Designing a minibinder against a Weissella DNA repair protein

The target, a DNA repair protein from Weissella or possibly one domain of it: MKTLDVRGLYEQLYNQMGPQRWWPAERWMETIVGSILIQNASAKTIDPVIEKVGRETGFDPQVLIGLSQEELEQLIFEAGLYRSKAKYLRASLEFFGQYDFDLAPLQALETAELRKRIRAVNGIGNETADVWLVYIFGRAQFIADSYSRRLMNFLGGPEKLTYEKV

The starting design, a 68-residue minibinder: MSEVEELAEKLKSGEMDVFQVMIYLAKKYIDKEEYKKIILAAGKEGGLNEDMIDDLLDNDDFWKRVHQ

The two are predicted to dock like this:
Amino acid sequence: MKTLDVRGLYEQLYNQMGPQRWWPAERWMETIVGSILIQNASAKTIDPVIEKVGRETGFDPQVLIGLSQEELEQLIFEAGLYRSKAKYLRASLEFFGQYDFDLAPLQALETAELRKRIRAVNGIGNETADVWLVYIFGRAQFIADSYSRRLMNFLGGPEKLTYEKV
Amino acid sequence: MSEVEELAEKLKSGEMDVFQVMIYLAKKYIDKEEYKKIILAAGKEGGLNEDMIDDLLDNDDFWKRVHQ
């Protein structure tokens, strides 16, 4: 099986985070953690780990970045591949820590530049980056426009829409 | 079909995730080196990346925890 697609990952994160608005600022760290833990894993395996992280850290960035690497590994042990996932989580915490965990400077970037910076984070591939762009930074219109364009082209519309004019 | 092939197919299909395969194999095999050979082969055939393959090989804490 390939890694989870964006829709599948969205559904798993949505179920874990509850029926919230899809840009919950106070829950963005939970999205970071969940999107990393779900790599090569199922929601069934990850749900209890997300609950444990929430209980032990409140998803507080200062608590998380203060954990030693061994403490981080022990925290997420039951997610499987916990050494790799802890490394990716550490890299993500350091990335956001460069901005003092303030999303505003990142939110001010154009989507292409933001995606480029996110993709440079160790362990963050295309699918995880798209999850962050949609559910943390609210770039769902860009992705929805791409889907809408593909659907219109599939249906045989008289003209193809350009990506950036929709 | 070999055990490696069966597990790799289950990983690809999502019938089992990596943690479930690790637990299954660690409980089945007494010899840690045999466990490592099988999980490595199944992980590679099942599509895990290089970091995650290294994770499977270098997981002494997992092995101890399962066998305590």

The site centers on the target's stretch from F77 to Y88, where a loop carrying G80 and L81 leads into a helix beginning at Y82. Target residues N40 to T45 form a neighboring patch. Every structure and outcome here is computed, so effects on binding are presumably sensible guesses, not measurements. Each round mutates the running best and is compared with it.

We begin with L57R, in the binder's helix 4, where the leucine has no lasting contact with the target. Binding is predicted to be essentially unchanged. The arginine finds no partner either, and we keep the starting design.

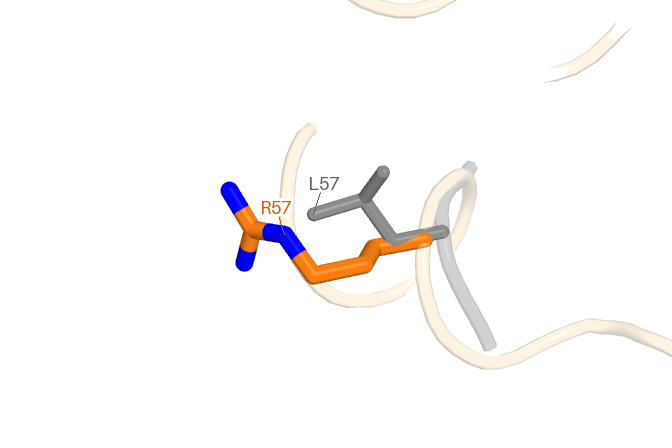
L57R, with no target residue close enough to draw; close-ups show the old side chain in gray, the new in orange and target residues in blue. The close-ups each come from a single predicted structure, whose polar contacts are dashed; the discussion ignores those that don't recur across predictions.

Round two is F62R, in helix 5, where the phenylalanine rests against the target's F77. The variant underperforms in silico. It cannot be placed on the target with confidence, perhaps because a charged, flexible side chain is a poor substitute for one aromatic ring against another.

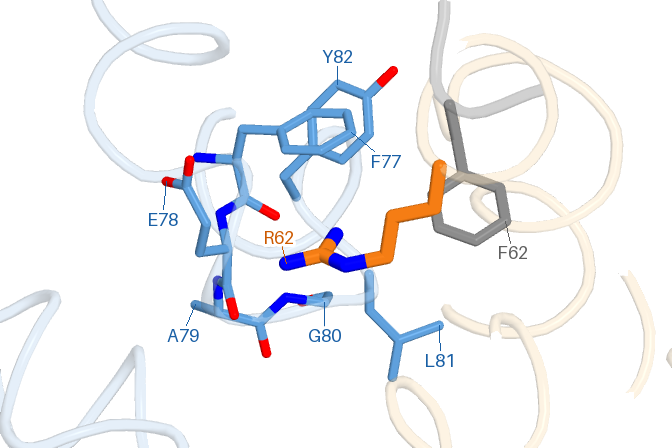
F62R laid onto the earlier design's pose, with target residues F77 to Y82.

Next is K12R, at a helix 1 lysine that does not engage the target. This is predicted to be harmless, but no help. The arginine also stays out of the interface, and although binder D58 gains a salt bridge to target R83, the running best stands.

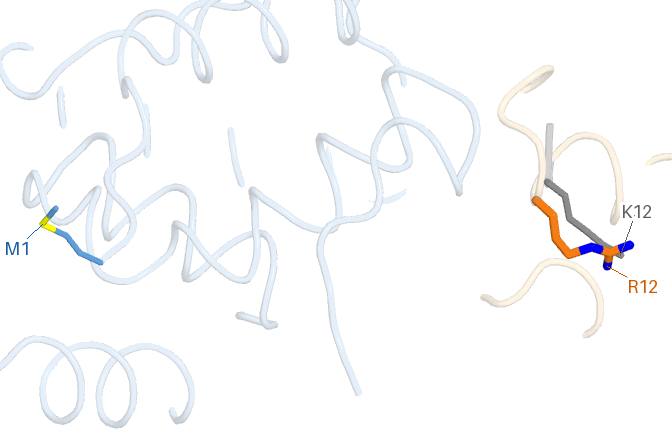
K12R, with target residue M1.

Round four is D55E. This helix 4 aspartate lies against target L81, R83 and S84, and hydrogen bonds to the backbone of Y82, R83 and S84 and to the S84 side chain. The prediction comes out about level. Glutamate keeps those hydrogen bonds, so the carboxylate seems to matter more than its exact reach. We stay with aspartate.

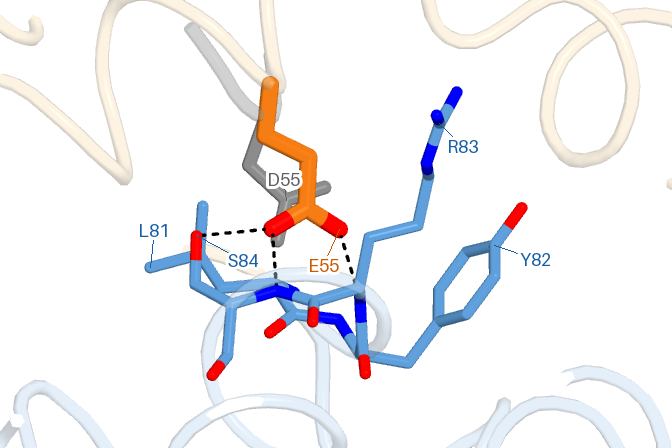
D55E, with target residues L81, Y82, R83 and S84.

Round five combines I30S/L40V, in a loop and helix 3 respectively, neither in steady contact with the target. The pair is predicted to boost binding and becomes the running best. The new residues make no contacts either, while binder D51 and D55 lose some packing against target Y88 and S84. That does not explain the gain, and we cannot credit either mutation alone.

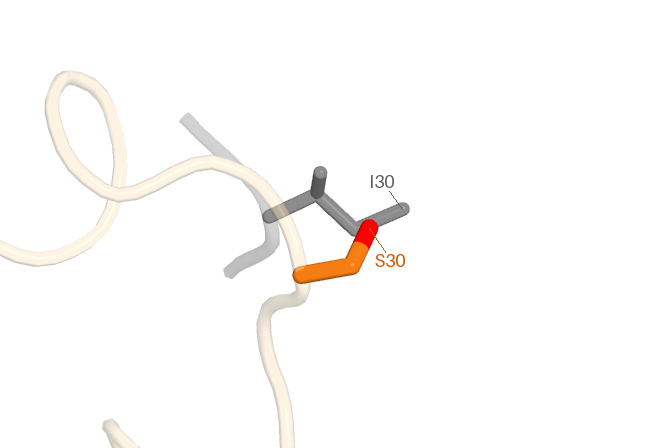
I30S, with no target residue close enough to draw.

Now consider D51L. This helix 4 aspartate forms a salt bridge with target K87 and hydrogen bonds to Y88, while its backbone bonds to S84. The mutation is predicted to diminish binding. Leucine keeps the backbone bond and leans on S84 and Y88, but this nonpolar contact apparently cannot replace the lost polar interactions.

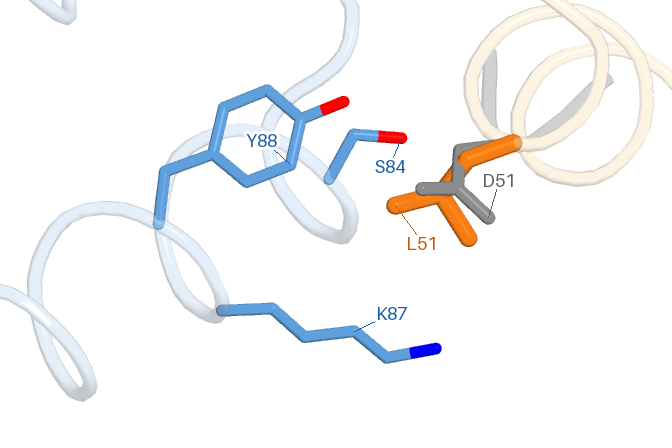
D51L, with target residues S84, K87 and Y88.

Round seven, N49F, changes a loop asparagine that only grazes target Y88. It comes out far behind in the prediction. No reliable binding arrangement emerges, so we can only guess that the ring is too bulky here, or that the loop depends on asparagine for its shape.

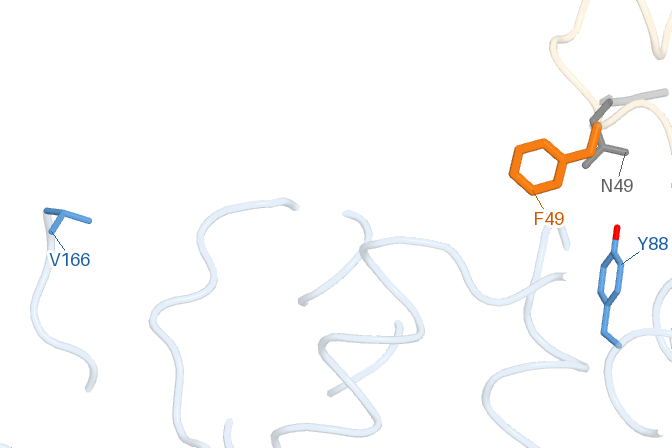
N49F, with target residues Y88 and V166.

Round eight is F19A, in helix 2, where the ring presses against target T45, E78 and G80. The variant outperforms in silico and is carried forward. Alanine just brushes those residues and A79, and binder D61 regains a salt bridge to target R83. Possibly the ring crowded this rather polar patch, and trimming it lets the binder settle better.

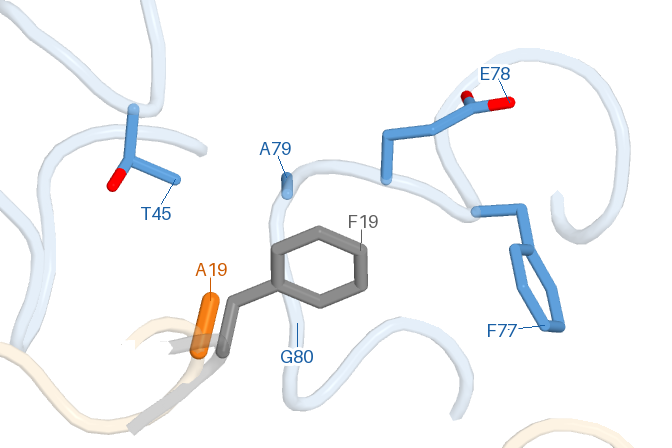
F19A, with target residues T45, F77, E78, A79 and G80.

With D55P we return to the aspartate that hydrogen bonds to the target's Y82 to S84 backbone. This is predicted to be very harmful, and the binder's placement becomes uncertain. The start of a helix exposes backbone NH groups that aspartate or glutamate can cap. Proline cannot do this, and may also distort the binder's helix 4.

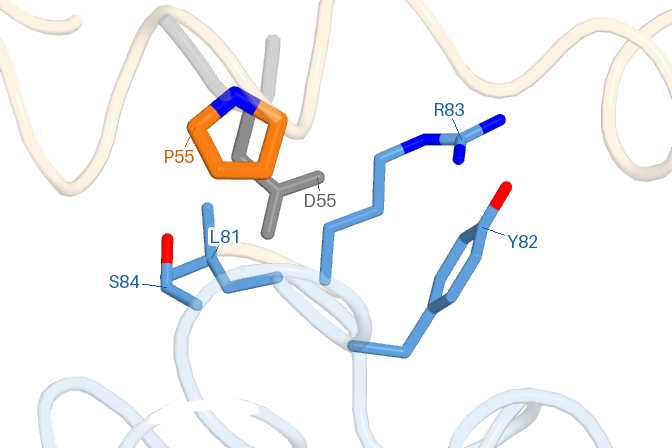
D55P laid onto the earlier design's pose, with target residues L81, Y82, R83 and S84.

Round ten is G46I, at a helix 3 glycine with no stable target contact. It is predicted to be helpful, giving a new running best. Isoleucine makes no steady contact itself, but binder L48 shifts from target L81 to N40, and binder M52 leaves N40. The benefit may come indirectly, through repacking of this corner of the binder.

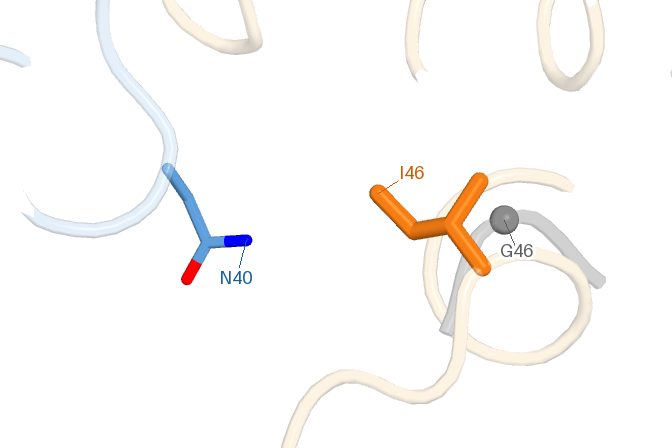
G46I, with target residue N40.

Then comes R65Y. This helix 5 arginine now hydrogen bonds to target Q74 and lies along F77. The variant underperforms badly in silico. There is no trustworthy complex to inspect, but a rigid tyrosine may be unable to lie on F77 while reaching a polar partner.

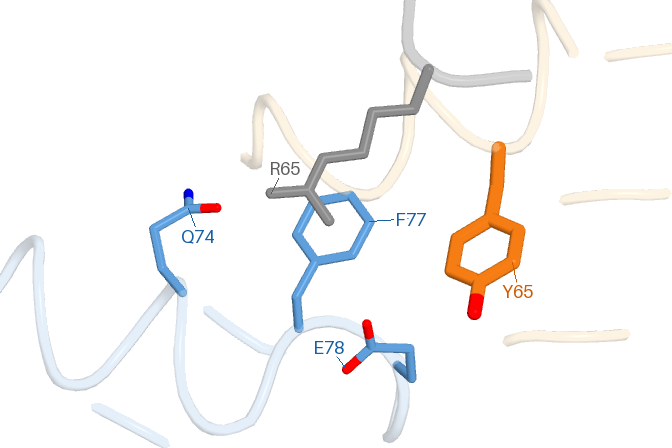
R65Y laid onto the earlier design's pose, with target residues Q74, F77 and E78.

Round twelve is I39L, at another helix 3 position away from the interface. It comes out ahead in the prediction and joins the running best. Leucine adds no contact, and binder D51 loses its backbone bond to target S84, so the contacts offer no explanation. Leucine may simply suit the helix better.

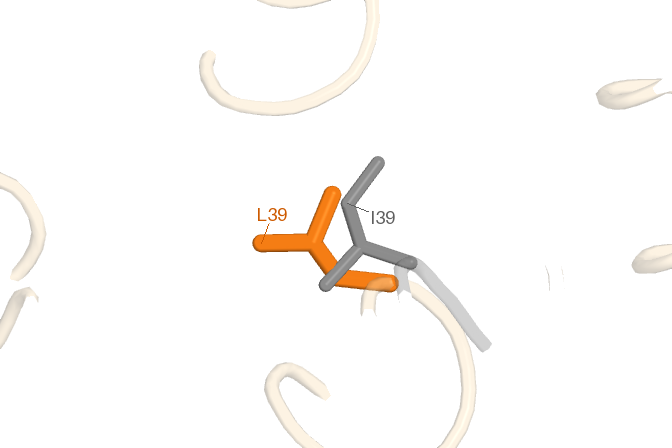
I39L, with no target residue close enough to draw.

Round thirteen tries F62R on this newer design, where the phenylalanine touches both F77 and Y82 of the target. It is predicted to diminish binding sharply. Arginine retains F77 but loses Y82, and binder D61 trades its salt bridge with target R83 for contacts with F77 and Y82. As before, this aromatic surface seems to prefer a ring to a charge.

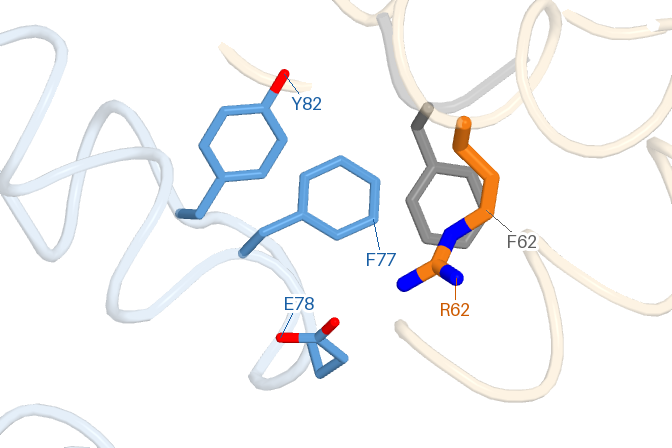
F62R, with target residues F77, E78 and Y82.

Next door in helix 5, W63F replaces a tryptophan that has no persistent target contact. Predicted binding hardly moves. Phenylalanine likewise stays off the target, so ring size seems unimportant here, and we keep the tryptophan.

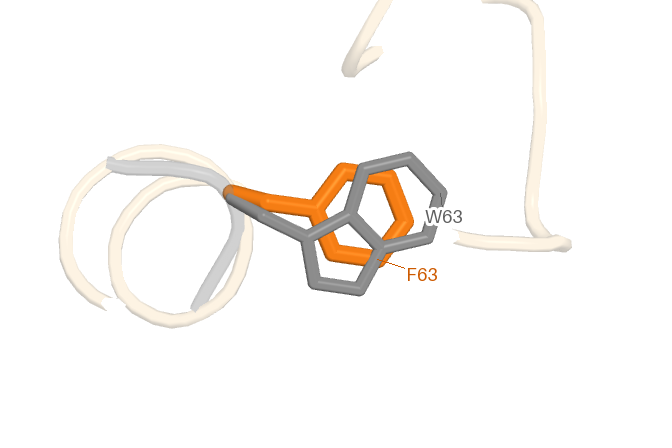
W63F, with no target residue close enough to draw.

Round fifteen is E50Q/F62R, pairing a helix 4 glutamate outside the interface with the phenylalanine against target F77 and Y82. The combination is predicted to be harmful. Q50 contacts nothing, R62 again misses Y82, and binder D61 shifts as before. Binder D51 recovers its backbone bond to S84, but D58 and R65 lose hydrogen bonds to target R83 and Q74. F62R is the likely cause, since it underperforms in silico on its own.

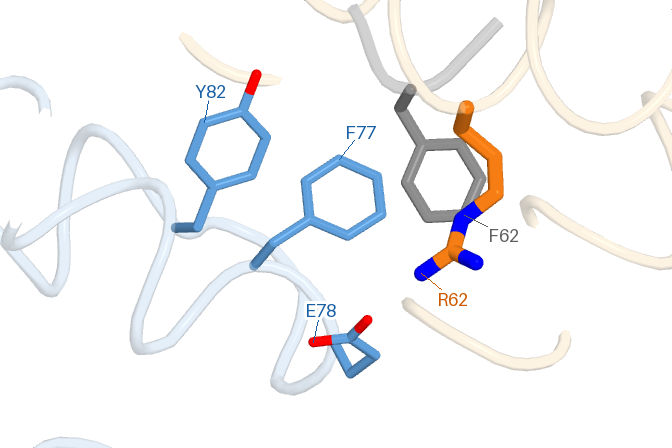
F62R within E50Q/F62R, with target residues F77, E78 and Y82.

Round sixteen is D58N/R65M. The loop aspartate holds target R83 through a salt bridge, packing and a backbone hydrogen bond, while the arginine contacts Q74 and F77. The pair falls far behind in the prediction. N58 scarcely reaches R83, binder D61 loses its salt bridge there too, and M65 keeps F77 but not Q74. Losing these polar links probably explains the drop, though we cannot divide the blame between the mutations.

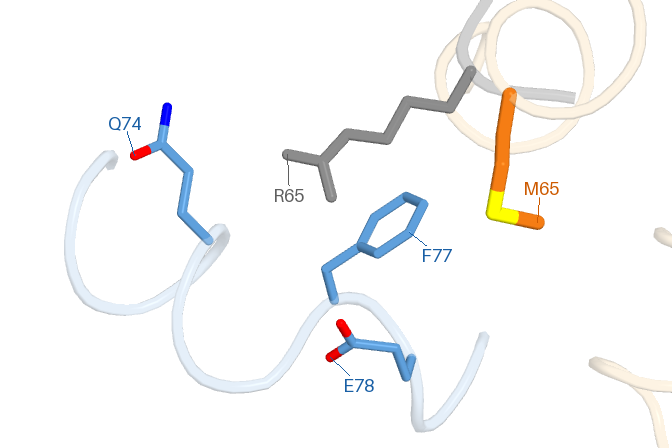
R65M within D58N/R65M, with target residues Q74, F77 and E78.

The best design overall is therefore that of round twelve, carrying F19A/I30S/I39L/L40V/G46I. It comes out far ahead of the start in the prediction, with a confidently modelled interface.

Its sequence: MSEVEELAEKLKSGEMDVAQVMIYLAKKYSDKEEYKKILVAAGKEIGLNEDMIDDLLDNDDFWKRVHQ

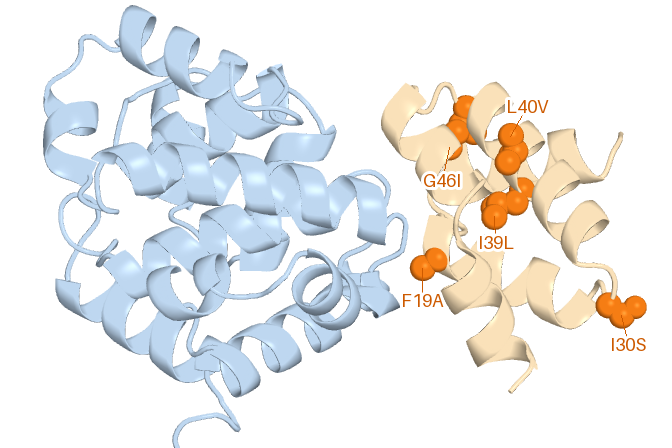
The final complex, with the target in pale blue, the binder in pale orange and the side chains that differ from the start as orange spheres.

So what does this target want? The predictions favor acidic side chains facing its Y82 to Y88 helix: aspartate or glutamate at binder position 55 to cap the backbone, D51 for target K87 and Y88, and D58 and D61 for target R83. They favor binder F62 against target F77 and Y82, R65 reaching target F77 and Q74, and a small residue at 19. Binder V18, M52 and L56 surround target L81, and binder D17 hydrogen bonds to target S42 and T45, though these positions go untested.

The predictions argue against proline at 55, leucine at 51, phenylalanine at 49, arginine at 62, tyrosine at 65, and removing the charges at 58 and 65 together. Finally, the predicted gains come from trimming one bulky contact and changing residues off the interface, mostly in helix 3, while the polar anchors stay in place.